# Substitutions in a nanobody modelled against a LytTr family regulator

The target is a LytTr family transcriptional regulator from Lactobacillales.

Target sequence: MEILPVKTAVRTELLRVSDLILVDVDGTSLILETTNGRLNTTDRLYKFREHLANPDFVQVSKHALININHLKSLENSFSGNMLAMLTNDVTTNVSRRYLSDLEKALGL

Starting nanobody, numbered sequentially along its chain: EVQLVESGGGLVQAGGSLRLFCAASGFTSSSRIDAWLRQAPGKRREWVALIFAGGGISYADSVKDRFTISRDNAKNTVSLQMNSLKPEDTAIYFCARREPGRPPLWGQGTQVTVSS

Computed backbone of the complex, before any changes:
């Protein structure tokens, strides 16, 4: 069971990596959508990705990583991007430039 | 070591049906991702049908409403029902699987040939 310590404004939370759904950039912070709610941490996306070092996490846009084990469906959007539908009604866009990386990770 | 073995391919007339099966050996997770892909001669491999870890299903536009992917976790199998087959469906069909924390695996493929 992989555990990731996450330093928030209040405390260090111990996050089970399997509970992490989405990592999204918000200014100088990262928003972590988890099965147990949202966490915020001050970090850079690339540094977080390096520490996470988990093949189940795929960058799907300039600003977002998803856990493909929480991916429920991919749907087309008006702009030709895809919309990733994740656990707990979490959603995020998949930019055209990142779609091939997602397909590769899925075995497509 | 998990191995994937496809079966059910063959020669069929246009308009006909085939059912493909993918059997897996070894341990598997209910959170796995299952897929069918195909590769026609001289073409890139393309995905056909996908079951996501959360259970959602997606099809390529070219096969939507004609093909149905399903899985049977008790038997550790995945199947692809192919109806209203067209000559352009002729290809080697591969099953693929991705277990959490592991890279994707592919089977050796089964040939489907649809004659006009």
């Amino acid at each position: 069971m992989e555990i990731l310590p996450v330093k928030t404004a209040v405390r260090t939370e111990l996050l089970r990596v399997s509970d992490l759904i989405l990592v999204d950039v918000d200014g100088t912070s990262l928003i972590l959508e988890t099965t147990n709610g949202r966490l915020n941490t001050t970090d850079r996306l690339y540094k977080f990705r390096e520490h996470l070092a988990n093949p189940d996490f795929v960058q799907v846009s300039k600003h977002a990583l998803i856990n493909i084990n929480h991916l429920k469906s991919l749907e087309n959007s008006f702009s030709g991007n895809m919309l990733a539908m994740l656990t707990n009604d979490v959603t995020t866009n998949v930019s055209r430039r990142y779609l091939s990386d997602l397909e590769k990770a899925l075995g497509l | 070591e998990v191995q994937l073995v496809e079966s059910g391919g063959g020669l069929v007339q246009a308009g006909g049906s085939l059912r493909l099966f993918c059997a897996a050996s070894g341990f598997t997770s209910s959170s796995r991702i299952d897929a069918w892909l195909r590769q026609a001669p001289g073409k890139r491999r393309e995905w056909v049908a996908l079951i996501f870890a959360g259970g959602g299903i997606s099809y390529a536009d070219s096969v939507k409403d004609r093909f149905t992917i399903s899985r049977d976790n008790a038997k550790n199998t995945v199947s692809l029902q192919m109806n209203s087959l067209k000559p352009e469906d002729t290809a080697i069909y591969f099953c693929a699987r991705r277990e959490p924390g592991r890279p994707p695996l592919w089977g050796q493929g089964t040939q489907v040939t649809v004659s006009s």

All structures and binding effects described here are computed predictions, not measurements.

## 1. Positions 98, 100 and 104

The first variant has asparagine in place of Arg98, Pro100 and Pro104, all in the nanobody's CDR3. Arg98 forms a salt bridge with target Asp56, hydrogen-bonds to the backbone of Pro55 and Ala105, and packs against Ile68, Ala105 and Leu106. The prolines touch target Asn69 and Gly107, respectively.

The combination is predicted to be severely damaging, and no reliable complex emerges. Asparagine lacks arginine's charge and reach, though losing the rigid prolines may also matter.

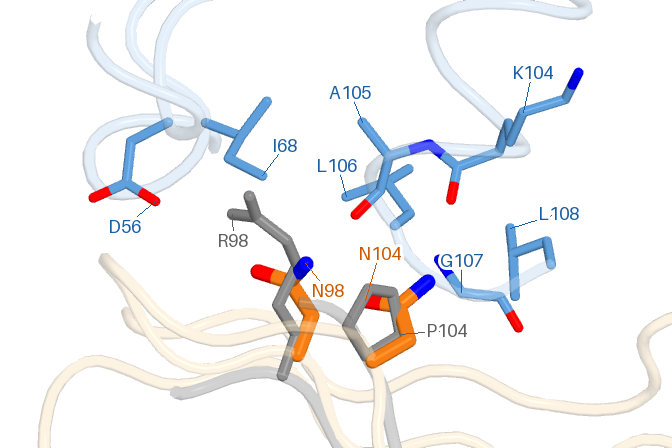
Asparagine in place of Arg98 and Pro104, overlaid on the parent's pose near target Asp56, Ile68 and Gly107, with old side chains gray, new ones orange and target residues blue. Each close-up shows one of several predicted models, with close polar atoms joined by dashes; the description keeps to bonds found in a majority of the models.

## 2. Position 53

Next comes proline in place of Ala53, a CDR2 residue resting against target Asn69.

This is predicted to be strongly deleterious, leaving the binding mode uncertain. Proline restricts the backbone and removes its amide hydrogen, which may distort the loop.

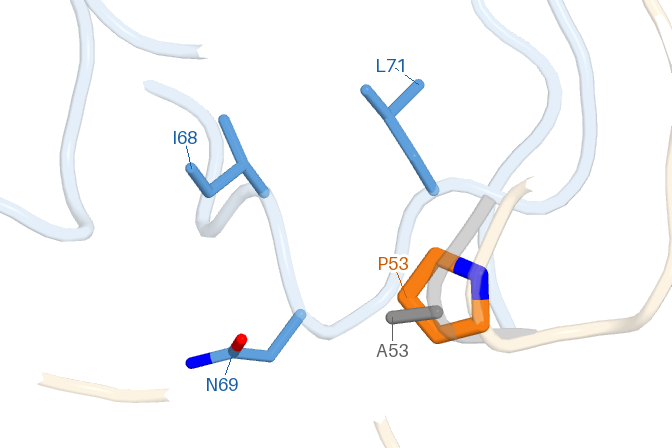
Proline in place of Ala53, beside target Ile68, Asn69 and Leu71.

## 3. Position 101

This variant carries histidine in place of Gly101, whose backbone in CDR3 hydrogen-bonds to target Asp56.

It is predicted to destabilize the complex greatly, with no dependable placement of the nanobody. Glycine adopts backbone angles that other residues resist, and this version of the loop may need that freedom.

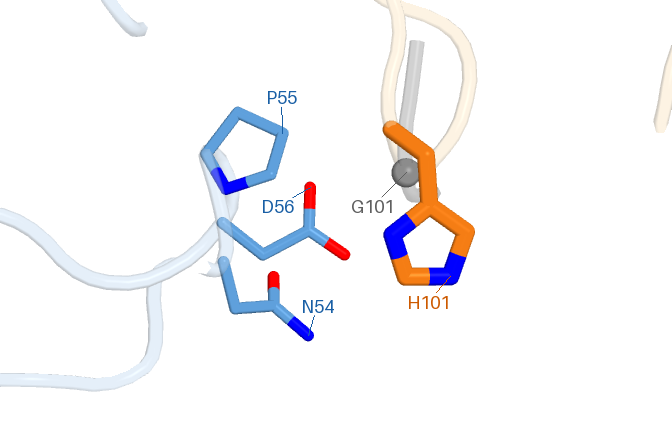
Histidine in place of Gly101, near target Asn54, Pro55 and Asp56.

## 4. Position 56

In CDR2, the substitution is asparagine in place of Gly56, which shares a backbone-to-backbone hydrogen bond with Lys72 on a target strand.

The change is predicted to be beneficial, and this variant becomes the parent. The asparagine hydrogen-bonds to the Lys72 backbone, while nanobody Ile33 loses its packing against target Leu106. A small amide plausibly suits the exposed backbone of a strand.

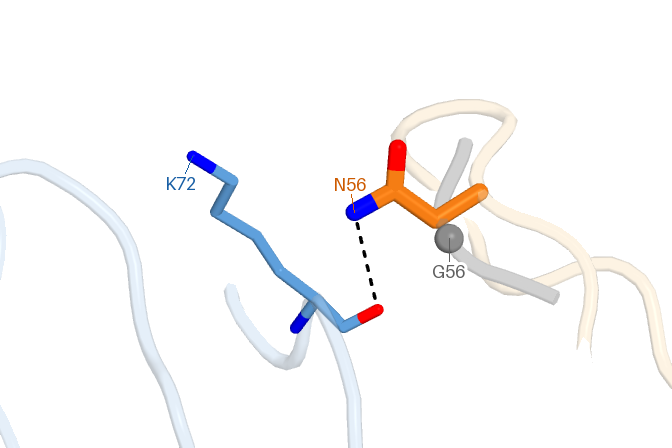
Asparagine in place of Gly56, next to target Lys72.

## 5. Positions 53, 56 and 103

This variant combines asparagine in place of Ala53, glycine in place of Asn56 and tyrosine in place of Pro103. In the parent, Ala53 touches target Asn69, Asn56 bonds to the target's Lys72 backbone, and Pro103 in CDR3 has no lasting contact.

Together they are predicted to be deleterious. Nanobody Asn53 and Ser58 gain hydrogen bonds to the backbone of target Asn69 and Leu74, respectively, but the glycine only grazes Lys72 and the tyrosine finds no steady partner. Undoing the previous gain may explain the loss, although no substitution is isolated here.

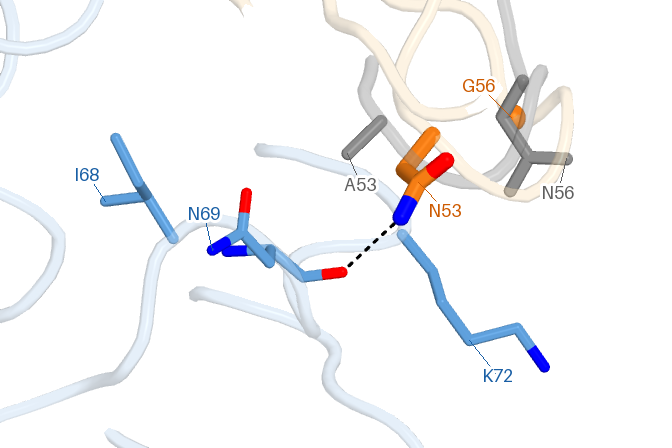
Asparagine in place of Ala53 and glycine in place of Asn56, near target Ile68, Asn69 and Lys72.

## 6. Position 54

Here CDR2 has glutamine in place of Gly54, which makes no consistent contact with the target.

Glutamine is predicted to stabilize the complex and is carried forward. It hydrogen-bonds to the backbone of target Asn69 and packs against His70, Lys72 and Thr87. Nanobody Asn56 loses its hydrogen bond but still leans on Lys72. Engaging previously unused surface apparently outweighs that cost.

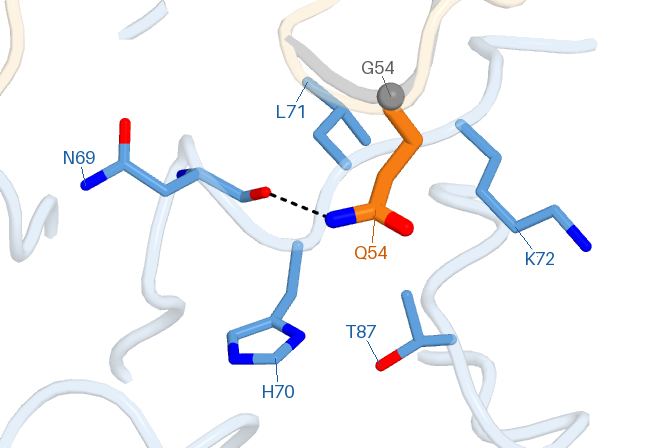
Glutamine in place of Gly54, among target Asn69, His70, Lys72 and Thr87.

## 7. Positions 52, 56 and 98

The substitutions are valine in place of Phe52, arginine in place of Asn56 and lysine in place of Arg98. Phe52 in CDR2 lies across target Leu71, Lys72 and Ser73, and Asn56 touches Lys72. Arg98 holds target Asp56, Ile68 and the backbone of Pro55 and Ala105.

The set is predicted to be highly damaging. The nanobody docks differently, with its Arg56 forming salt bridges to target Asp24 and Asp26, its Lys98 pairing with Glu75, and its valine just brushing residues 91 to 93. These salt bridges seem a poor exchange for the original aromatic packing and arginine network.

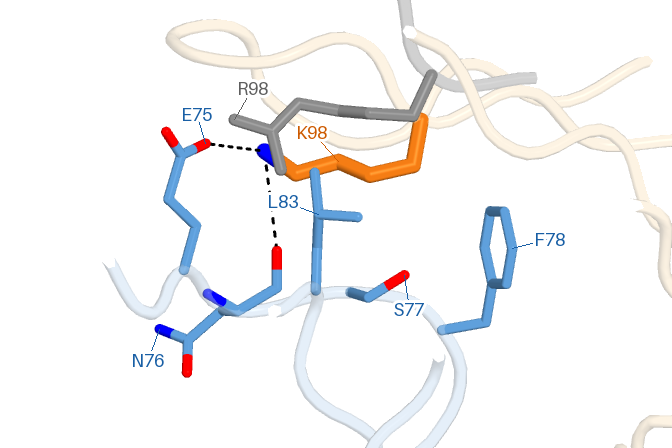
Lysine in place of Arg98, with the designs superimposed near target Glu75, Phe78 and Leu83.

## 8. Position 101

Histidine in place of Gly101 is now tested in the current parent, where the glycine backbone bonds to target Asp56.

The substitution is predicted to be deleterious. The histidine preserves that bond and packs against target Asn54 and Pro55, so the contacts do not explain the loss. Strain beside nanobody Pro100 is one possibility.

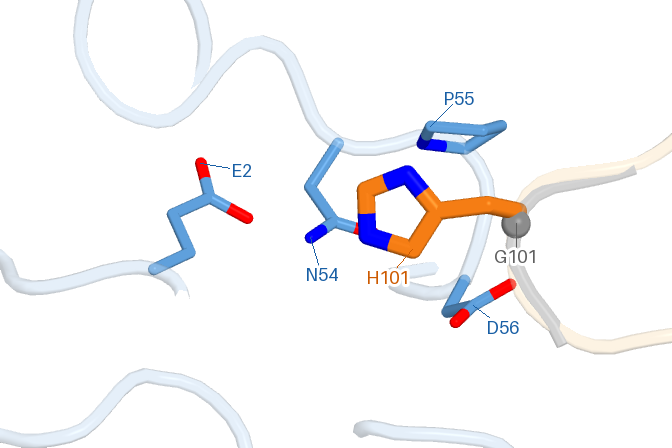
Histidine in place of Gly101, near target Glu2, Asn54, Pro55 and Asp56.

## 9. Position 50

This variant has serine in place of Leu50 in CDR2. Along with framework residues Leu37 and Trp47, the leucine packs against Leu108, the target's last residue.

Serine is predicted to destabilize the complex severely, and no trustworthy pose results. A small polar side chain probably leaves a gap in this hydrophobic cradle.

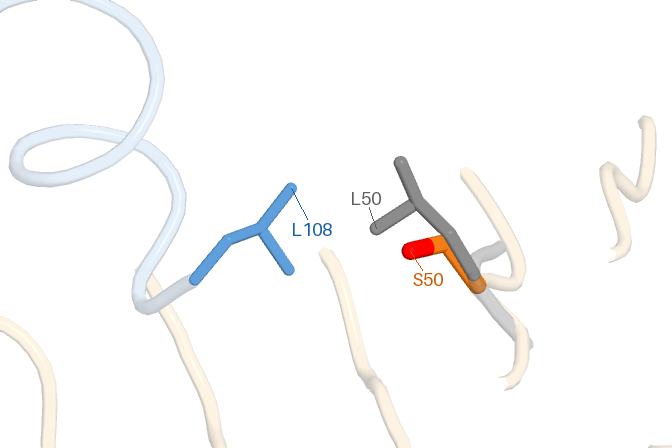
Serine in place of Leu50, overlaid on the parent's pose beside target Leu108.

## 10. Position 54

The nanobody now has asparagine in place of Gln54, which bonds to the target's Asn69 backbone and touches His70, Lys72 and Thr87.

Shortening the side chain by one methylene is predicted to be strongly deleterious. Only the Lys72 contact survives, while nanobody Asn56 trades its packing on Lys72 for a hydrogen bond to that residue's backbone. The amide likely needs glutamine's length to reach Asn69.

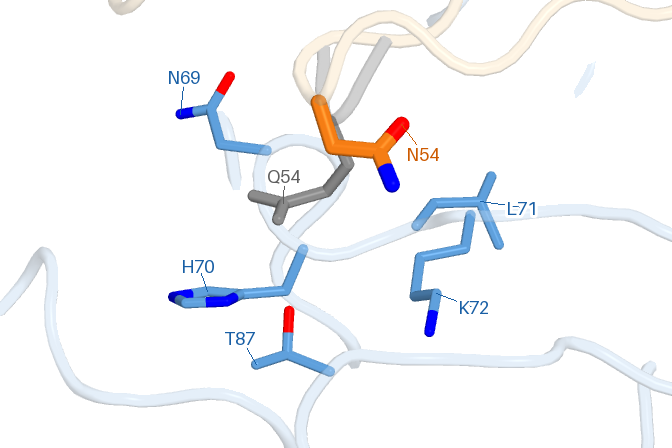
Asparagine in place of Gln54, near target Asn69, His70, Lys72 and Thr87.

## 11. Positions 50, 100 and 101

This variant has valine in place of Leu50, serine in place of Pro100 and histidine in place of Gly101. Leu50 packs against target Leu108, Pro100 only skims target Asp56 and Asn69, and the Gly101 backbone bonds to that aspartate.

The combination is predicted to be advantageous, and all three substitutions enter the parent. Valine maintains the Leu108 contact, and serine adds a hydrogen bond to target Asp56. Histidine retains the backbone bond and both packs against and hydrogen-bonds to target Asn54. Since histidine alone is unfavorable, its effect seems to depend on context. Removing the adjacent proline may let the loop accommodate it.

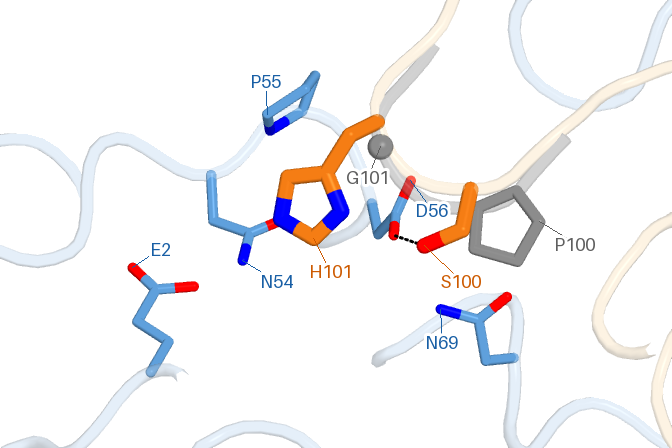
Serine in place of Pro100 and histidine in place of Gly101, near target Asn54, Pro55 and Asp56.

## 12. Positions 35, 56 and 100

Next are tyrosine in place of Ala35, leucine in place of Asn56 and tyrosine in place of Ser100. Ala35 in CDR1 lightly touches target Leu108, Asn56 rests on target Lys72, and Ser100 bonds to target Asp56.

This variant is predicted to be very damaging, and its docking is unresolved. Either tyrosine could crowd a space suited to a small residue, but the individual effects cannot be separated.

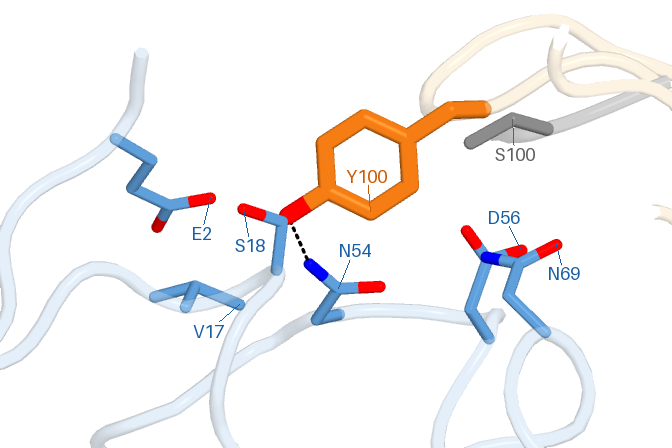
Tyrosine in place of Ser100, near target Asn54, Asp56 and Asn69.

## 13. Position 98

The single substitution here is tyrosine in place of Arg98, the salt-bridge partner of target Asp56, which also contacts Pro55, Ile68 and Ala105.

Tyrosine is predicted to destabilize the complex drastically, yielding no credible binding mode. A neutral ring presumably cannot replace a guanidinium group that pairs with a carboxylate while donating hydrogen bonds to backbone carbonyls.

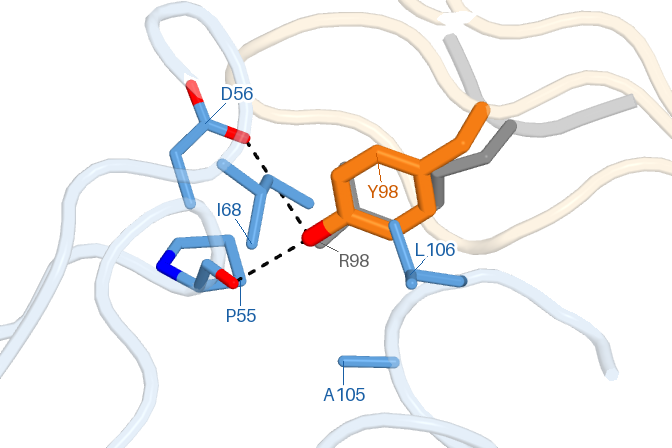
Tyrosine in place of Arg98, among target Pro55, Asp56, Ile68 and Ala105.

## 14. Position 100

This variant carries valine in place of Ser100, which hydrogen-bonds to target Asp56.

The effect is predicted to be deleterious. Valine makes only glancing contact with target Asp56 and Asn69, much as proline does. This suggests that serine's hydroxyl contributes in its own right.

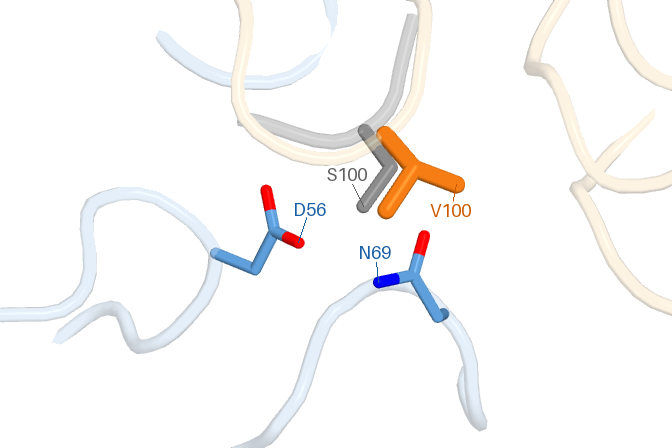
Valine in place of Ser100, beside target Asp56 and Asn69.

## 15. Position 101

Here the nanobody has glutamine in place of His101, which packs against and hydrogen-bonds to target Asn54 while its backbone bonds to Asp56.

The exchange is predicted to be neutral, and the parent keeps histidine. Glutamine preserves the packing and the backbone bond but lacks the hydrogen bond to Asn54, which therefore appears dispensable.

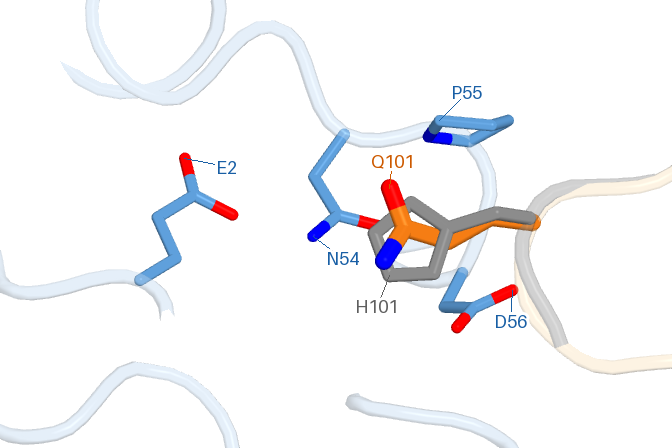
Glutamine in place of His101, near target Asn54, Pro55 and Asp56.

## 16. Positions 98, 100 and 101

This variant has lysine in place of Arg98, proline in place of Ser100 and glycine in place of His101. All three parent residues engage target Asp56, and the histidine also contacts target Asn54.

These changes are predicted to be severely deleterious. The nanobody relocates: lysine meets target Glu75, Phe78 and Leu83, proline touches Met85, and the glycine backbone bonds to Glu75. Earlier parents hold the original site with this proline and glycine, so lysine is the likeliest cause. Positive charge alone seems insufficient.

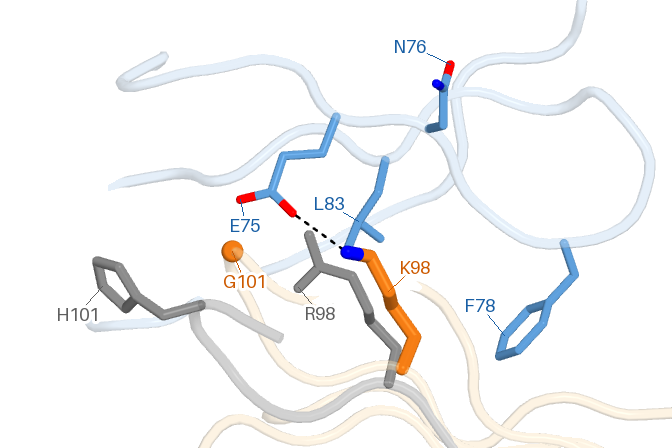
Lysine in place of Arg98 and glycine in place of His101, with the designs superimposed near target Glu75, Phe78 and Leu83.

## 17. Positions 33, 53 and 104

The substitutions are valine in place of Ile33, histidine in place of Ala53 and tyrosine in place of Pro104. Ile33 in CDR1 grazes target Ile68 and Leu106, Ala53 touches target Asn69, and Pro104 rests on target Gly107.

The trio is predicted to be highly damaging, with no convincing complex. The larger rings may crowd close contacts, though none of these substitutions is tested alone.

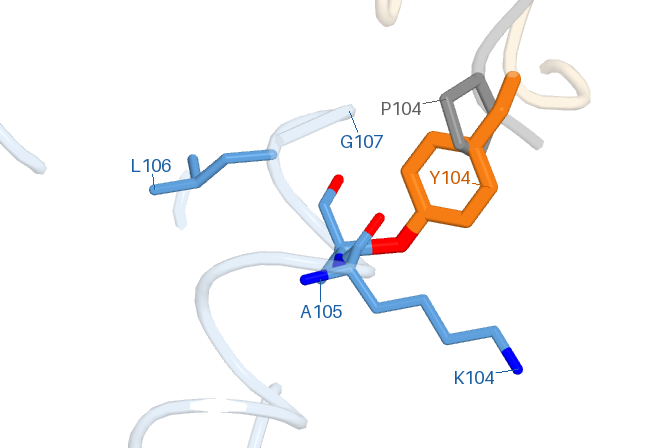
Tyrosine in place of Pro104, near target Lys104, Ala105, Leu106 and Gly107.

## What the predictions favor against this target

Variant 11 is the best design and is predicted to be far more favorable than the starting nanobody, with a confidently modelled interface. It carries Val50, Gln54, Asn56, Ser100 and His101.

Final sequence: EVQLVESGGGLVQAGGSLRLFCAASGFTSSSRIDAWLRQAPGKRREWVAVIFAQGNISYADSVKDRFTISRDNAKNTVSLQMNSLKPEDTAIYFCARRESHRPPLWGQGTQVTVSS

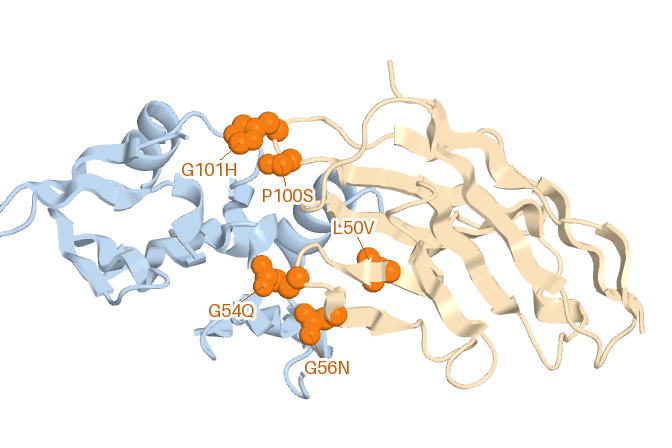
The whole final complex, with the target pale blue, the nanobody pale orange and side chains that differ from the start as orange spheres.

Around target Asp56, the predictions favor CDR3 residues that supply hydrogen bonds: arginine at 98, serine at 100 and the backbone of 101. With Ser100 present, histidine or glutamine at 101 can cover target Asn54.

Along target residues 69 to 73, they favor CDR2 with Phe52, a small Ala53, a long polar Gln54 and Asn56. At the target's end, Leu108 suits a hydrophobic cradle of nanobody Leu37, Trp47 and valine or leucine at 50, while Pro104 and Trp106 hold target Gly107.

In the nanobody, the predictions argue against replacing Arg98, shortening Gln54, or placing serine at 50, proline at 53, valine at 100 or histidine directly after Pro100. Bulky rings at 35, 53, 100 and 104 are also suspect, though they appear only in combinations.